# A nanobody against dihydrofolate reductase

Target, dihydrofolate reductase: MTEPNVTLVVAVSSNGIIGRDGGLPWHLPSDLKRFKALTLGKPVIMGRKTWASIGRPLPGRPNIVISRDANFTAEGAVVVASLEAALAEGRRLAVELGTGEVCVIGGGEIYRQAIGLADILHVTTVAAEVDGDTRFPTIDPAIFEKTVDEPLPRGEKDSHAMHFSTWRRKS

Starting nanobody, numbered sequentially rather than by an antibody scheme: QVQLQESGGGLVQPGGSLRLSCAASGSVVRRNNMGWYRQPPGKQREWVATISRGGSTNYADSVKGRFAISRDNAKNTVYLQMNDLKPEDTAVYYCNAYGSFLESWGQGTQVTVSS

Predicted structure:
Amino acid sequence: MTEPNVTLVVAVSSNGIIGRDGGLPWHLPSDLKRFKALTLGKPVIMGRKTWASIGRPLPGRPNIVISRDANFTAEGAVVVASLEAALAEGRRLAVELGTGEVCVIGGGEIYRQAIGLADILHVTTVAAEVDGDTRFPTIDPAIFEKTVDEPLPRGEKDSHAMHFSTWRRKS
Amino acid sequence: QVQLQESGGGLVQPGGSLRLSCAASGSVVRRNNMGWYRQPPGKQREWVATISRGGSTNYADSVKGRFAISRDNAKNTVYLQMNDLKPEDTAVYYCNAYGSFLESWGQGTQVTVSS
């Protein structure tokens, strides 16, 4: 019996930044398209700050929001109190949907908690250095192996070039 | 559903100026990076400018020094001031809201730079 994979999906600056007050300084429609392709039809897990930044449920995906505040509600999402509860709910939904994975989409605290449990990391590295306050956790090459490594030249719609990589947990 | 409505396009002579506006529904401007794109005749839509939630700006090389993007969070509106316009700037200009995982587009406004 195979449990659904835990997959992290992230866009990160060349210097490791995933968040800053005032927003990240890029426009990358091609990365949004890739994010949709990677996550559509699959449960997505996020923290409260990430939920607030989106402003509505991501369509076509079960949305799971982690908040320890018992009074917190998120219309169109399932609210749970911990990453463990989010993964349990996400895996249950993934089996029901037949998707084989649950996607963790941030923010930084959620990524820090989740990376130790992750099977797959999908990382878009943006060709920009950003002075920011939130970093993606260091990917330990003793634990994860890079299996996809694809330079993505800047398209007409994107403000920056990117590099896409997939990392898989070593057995 | 997010709605973005551009205005301010028109016909202008080379060297002239125009100011485009993008009015948004809800608090879209305050919550997102906002941007302007353009589609020249017979070409694909291309990025022009971005302003982050915090006010940081970035521009395509072809418009640096001539165009200025700004935002008014209280009016939920984004602007593009276009100076020293050239025939090559002729295009349909689109407003875009770029969020963490979603984006929205306006319907576009025509800018024509011609003698």

All structures and binding outcomes here are computer predictions, not measurements.

## The CDR3 loop

Trial 1. The binder's N96 hydrogen-bonds to target H27. What does N96Y do?

Result: Predicted affinity is far lower, and no reliable pose emerges. The tyrosine ring probably needs more room than this site offers.

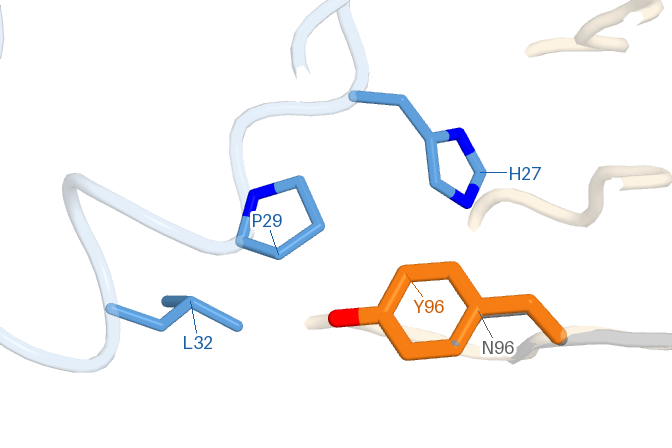
N96Y laid onto the earlier pose near target H27, P29 and L32, with the old side chain gray, the new one orange and target residues blue. Throughout, dashed lines are the polar contacts of just the one model drawn; the text follows the consensus of the predictions, so the two can differ.

Trial 2. Also in CDR3, G99 only grazes target L32. How does G99N fare?

Result: The mutation is predicted to be advantageous and joins the running best. N99 hydrogen-bonds to the backbone of target S53 and I54. These bonds seem to outweigh two losses: binder S100's bond to target S53 and binder F101's packing on target L58.

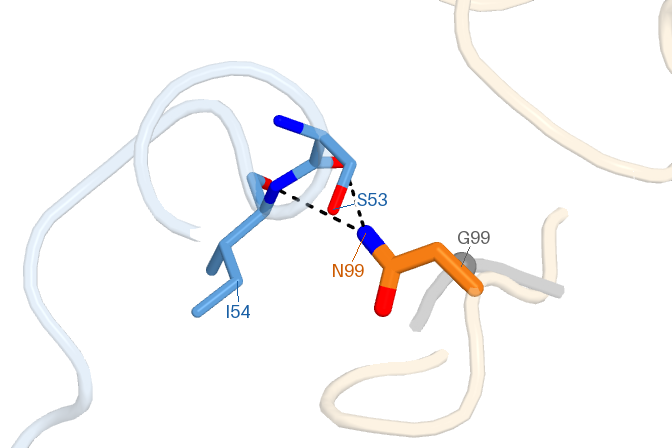
G99N beside target S53 and I54.

Trial 3. Binder L102 packs against target I54, R56 and L58. What follows from L102E?

Result: Predicted affinity falls. E102 forms a salt bridge with R56 and still touches L58, which binder F101 also regains. However, the I54 packing and both of binder N99's backbone bonds disappear, apparently costing more than the charge pair returns.

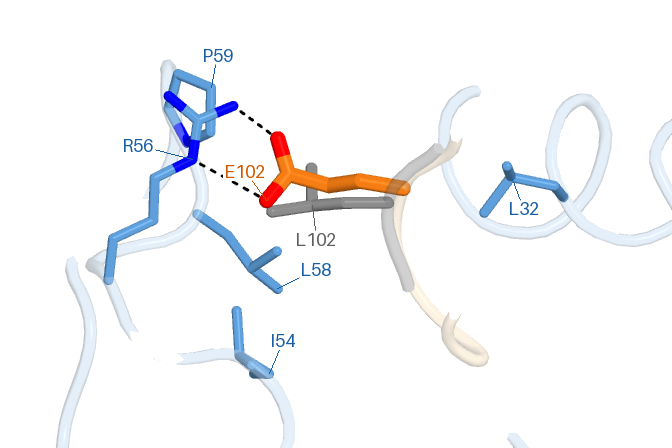
L102E among target I54, R56 and L58.

## CDR2 and CDR3 along target G22 to L32

Trial 4. In CDR2, S52 hydrogen-bonds to the backbone of target G22. What happens with S52G?

Result: It is predicted to be damaging. Glycine scarcely reaches G22, and losing the serine hydroxyl likely removes an anchor on this target loop.

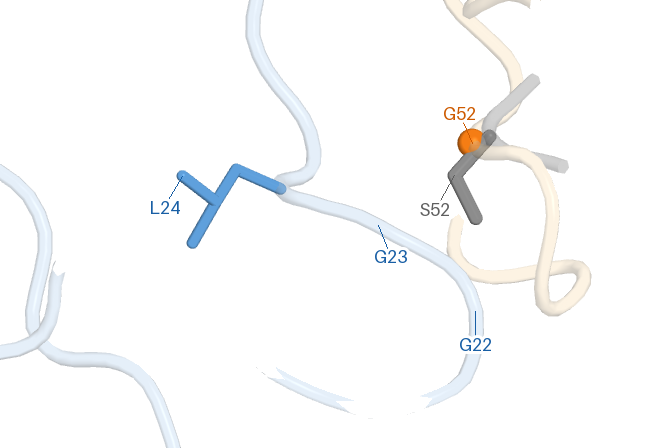
S52G next to target G22, G23 and L24.

Trial 5. CDR3's E103 rests against target L32. How does E103W compare?

Result: Predicted affinity drops sharply, and the complex cannot be placed with confidence. Tryptophan may be too bulky or too nonpolar here, despite the neighbouring leucine.

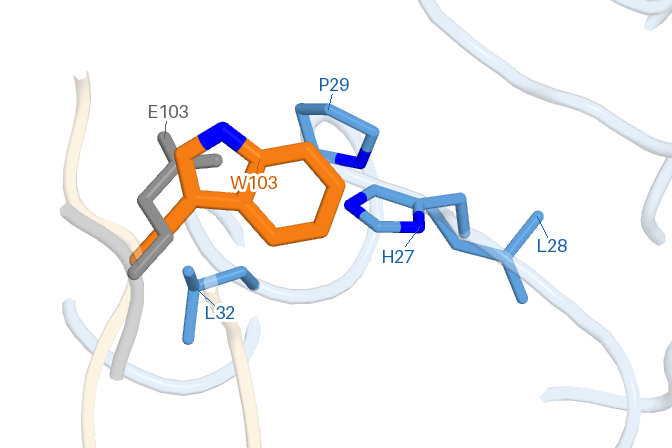
E103W laid onto the earlier pose near target H27, P29 and L32.

Trial 6. CDR3's Y98 packs on target W26, H27, L28 and L32 and hydrogen-bonds to the L28 backbone. What is the effect of Y98F, which removes the hydroxyl?

Result: The mutation is predicted to be severely damaging. F98 touches only W26 and H27. Binder Y37 and E103 gain bonds to H27, but binder T50 loses that histidine and binder N33 loses its bond to W26. The hydroxyl probably seats the ring and, through it, the surrounding residues.

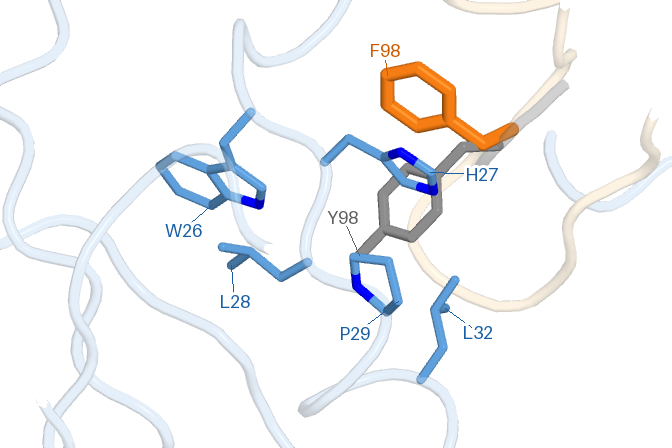
Y98F with target W26, H27, L28 and L32.

Trial 7. CDR2's R53 packs on target G22 and shares a backbone-to-backbone hydrogen bond with it. Where does R53A lead?

Result: Predicted affinity is lower, although A53 keeps both contacts. Elsewhere, binder Q1, R31 and N32 gain contacts with target R56, A52 and S53 respectively, while binder Y37 loses target K157 and binder E46 parts from the like-charged target E156. The smaller side chain may let the nanobody tilt.

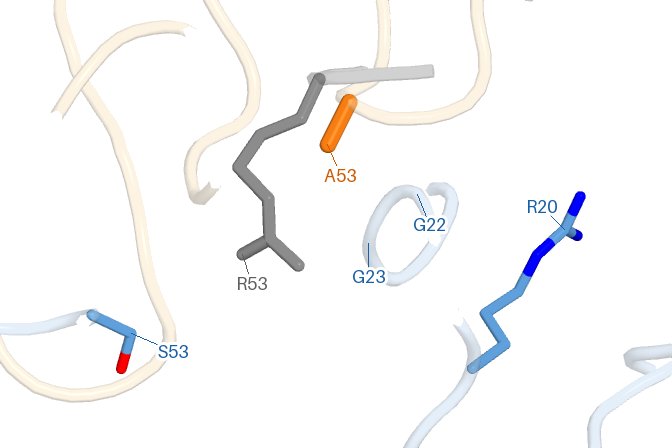
R53A near target R20, G22 and G23.

Trial 8. Binder Y98 lies against target W26, H27, L28 and L32. What if Y98E puts an acid there?

Result: Predicted affinity is much lower. E98 bonds to and packs on H27 alone. Binder T50 loses its bond to H27, and framework W47 lets go of target E156 and S159. Glutamate seems unable to reproduce the ring's broad packing.

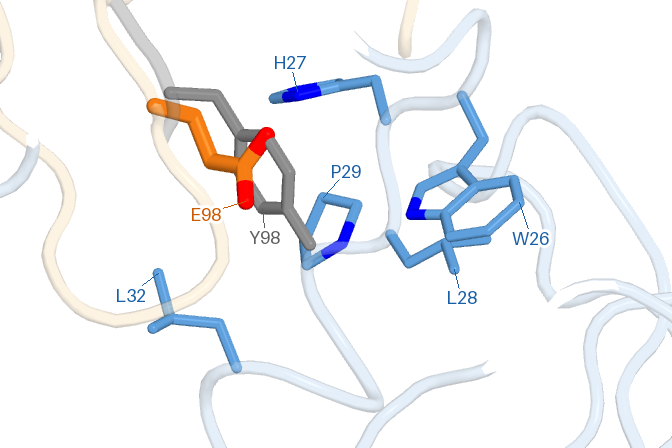
Y98E with target W26, H27, L28 and L32.

## The rim and the surroundings of target H27

Trial 9. In CDR1, V29 has no steady contact with the target. What comes of V29F?

Result: It is predicted to be advantageous, so the running best now carries G99N+V29F. F29 makes no lasting contact either, while binder N58 trades a hydrogen bond with target H160 for one with the backbone of target P25. The contacts do not clearly explain the gain, though an effect on CDR1's shape is possible.

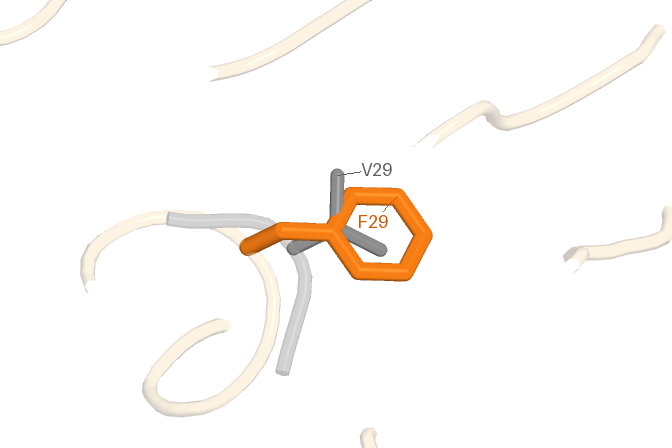
V29F, with no target residue close enough to be drawn.

Trial 10. Binder Y98 both packs on the target and bonds to its L28 backbone. How does the smaller, polar substitution Y98N perform?

Result: A large loss of affinity is predicted. N98 packs on and bonds to target H27 only, and binder T50's bond to H27 vanishes. Asparagine is probably too short to reach L28.

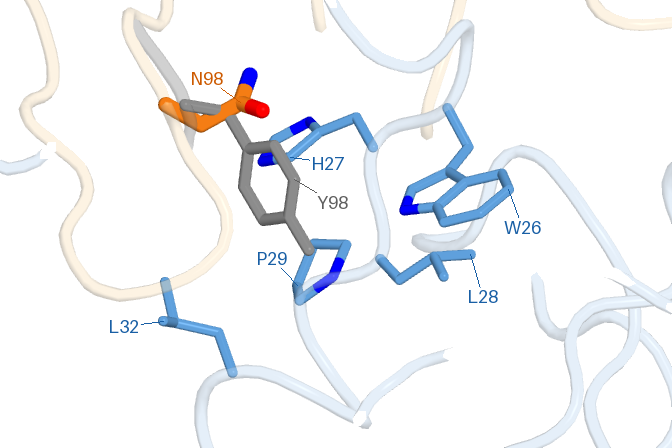
Y98N with target W26, H27, L28 and L32.

Trial 11. CDR2's N58 hydrogen-bonds to the backbone of target P25. What does N58D change?

Result: The mutation is predicted to be damaging. D58 loses that bond and just brushes target H160, though binder R53 gains a bond to the backbone of target R20. A negative charge may be unwelcome beside a backbone carbonyl.

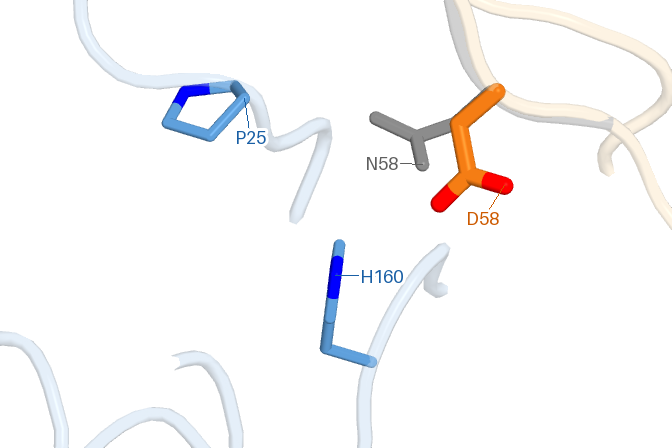
N58D near target P25 and H160.

Trial 12. Binder E103 packs on target L32. How does the pairing respond to E103I?

Result: Predicted affinity is far lower, with no dependable pose. Since isoleucine and tryptophan both do poorly, the glutamate's polarity or flexibility may matter more than its single packing contact suggests.

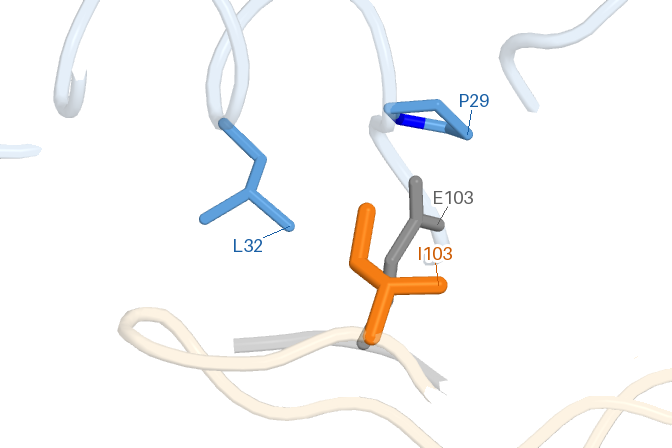
E103I laid onto the earlier pose near target P29 and L32.

Trial 13. Binder Y98 reaches from target W26 to L32. What happens when Y98R supplies a long, positive side chain?

Result: This is predicted to be very damaging, and no convincing complex forms. Length and hydrogen-bonding groups apparently cannot stand in for tyrosine's shape.

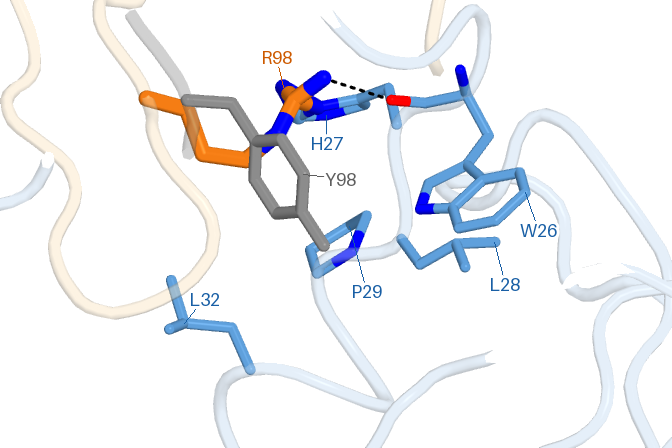
Y98R with target W26, H27, L28 and L32.

## The target backbone from G22 to L28

Trial 14. Binder R53 meets target G22 through packing and a backbone bond. How does R53I fare?

Result: It is predicted to be tolerated, with affinity about unchanged, and the running best keeps arginine. I53 preserves both contacts. Taken with R53A, this suggests that some bulk matters here and positive charge is dispensable.

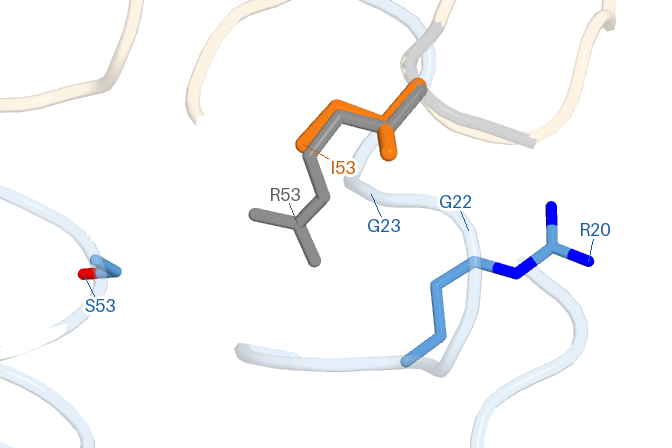
R53I near target R20, G22 and G23.

Trial 15. Binder Y98 still bonds to the backbone of target L28 and packs around it. What does Y98F do with F29 now present?

Result: Predicted affinity is again far lower. The ring keeps only target W26 and H27, and binder N33, Y37, T50 and E103 rearrange their contacts as before. F29 does not appear to compensate for the missing hydroxyl.

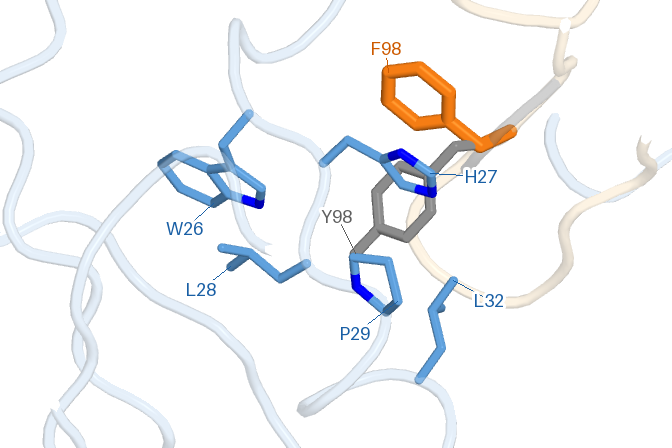
Y98F beside target W26, H27, L28 and L32.

Trial 16. CDR1's N33 hydrogen-bonds to the backbone of target L24 and W26. What is the outcome of N33R?

Result: Heavy damage to binding is predicted, and no trustworthy pose is found. Arginine probably overfills a site where a compact amide bridges two backbone groups.

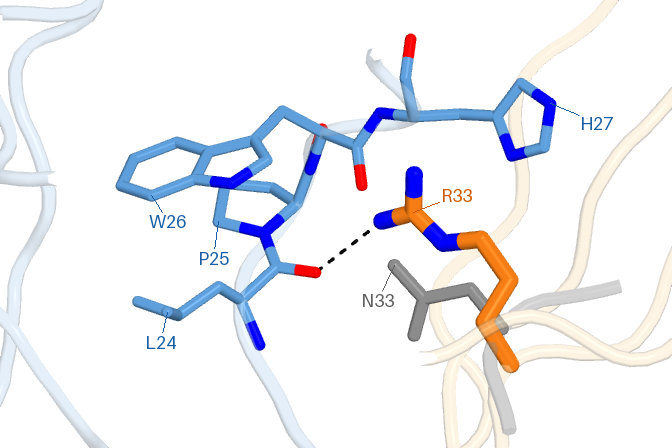
N33R near target L24, P25, W26 and H27.

Trial 17. Binder N58 bonds to the backbone of target P25. What does the nonpolar substitution N58I bring?

Result: Predicted affinity rises, and the mutation joins the running best. I58 gives up the bond and lightly touches target P25, W26, S159 and H160. Since aspartate also loses the bond yet does worse, this site may prefer an uncharged, nonpolar surface, although such faint contacts leave the reason uncertain.

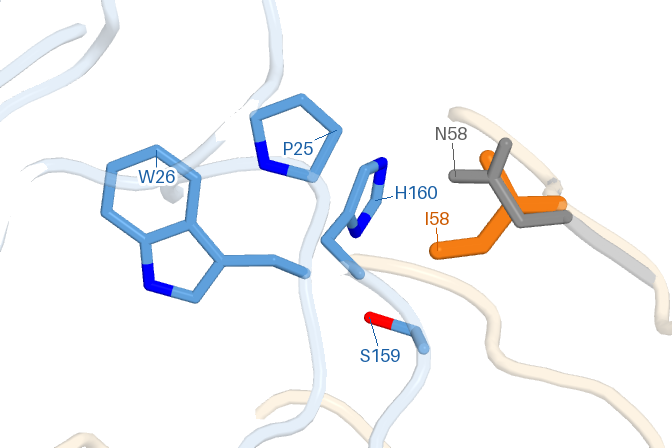
N58I among target P25, W26, S159 and H160.

## The whole interface

The overall best design carries V29F+N58I+G99N. Its modelled interface is confident, and its predicted affinity is far higher than the starting nanobody's.

Final sequence: QVQLQESGGGLVQPGGSLRLSCAASGSVFRRNNMGWYRQPPGKQREWVATISRGGSTIYADSVKGRFAISRDNAKNTVYLQMNDLKPEDTAVYYCNAYNSFLESWGQGTQVTVSS

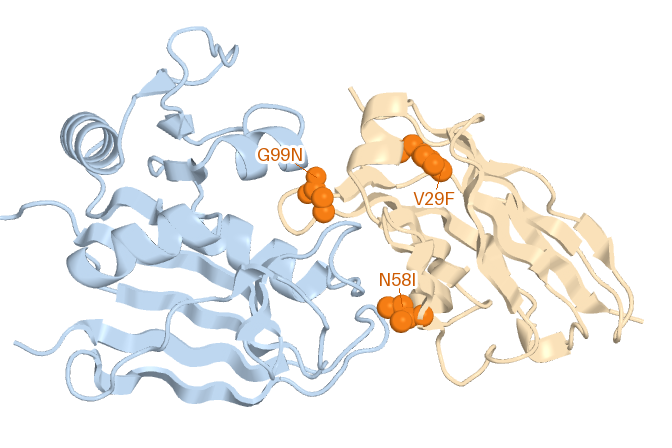
The final complex, with the target pale blue, the binder pale orange and the side chains that differ from the start as orange spheres.

The predictions favor a binder built around the target's G22 to L32 stretch. Binder position 98 wants tyrosine, with both ring and hydroxyl. Compact polar side chains suit binder N33 and S52, which bond to the target backbone, and N96, which joins binder T50 in bonding to target H27.

On the target's other side, the predictions favor binder N99 for the S53 and I54 backbone, and hydrophobic L102 against I54, R56 and L58. Binder F101 packs on target F35, T50, I54 and I105, while framework Y37 and W47 hold the target's E156 to S159 loop, though these three were never mutated.

The predictions also favor keeping binder E103, with arginine or isoleucine at binder position 53, isoleucine at 58 and phenylalanine at 29. They argue against large side chains at binder positions 33 and 96, trimming 52 or 53, acids at 58 or 102, hydrophobic replacements at 103, and every substitute tried for Y98.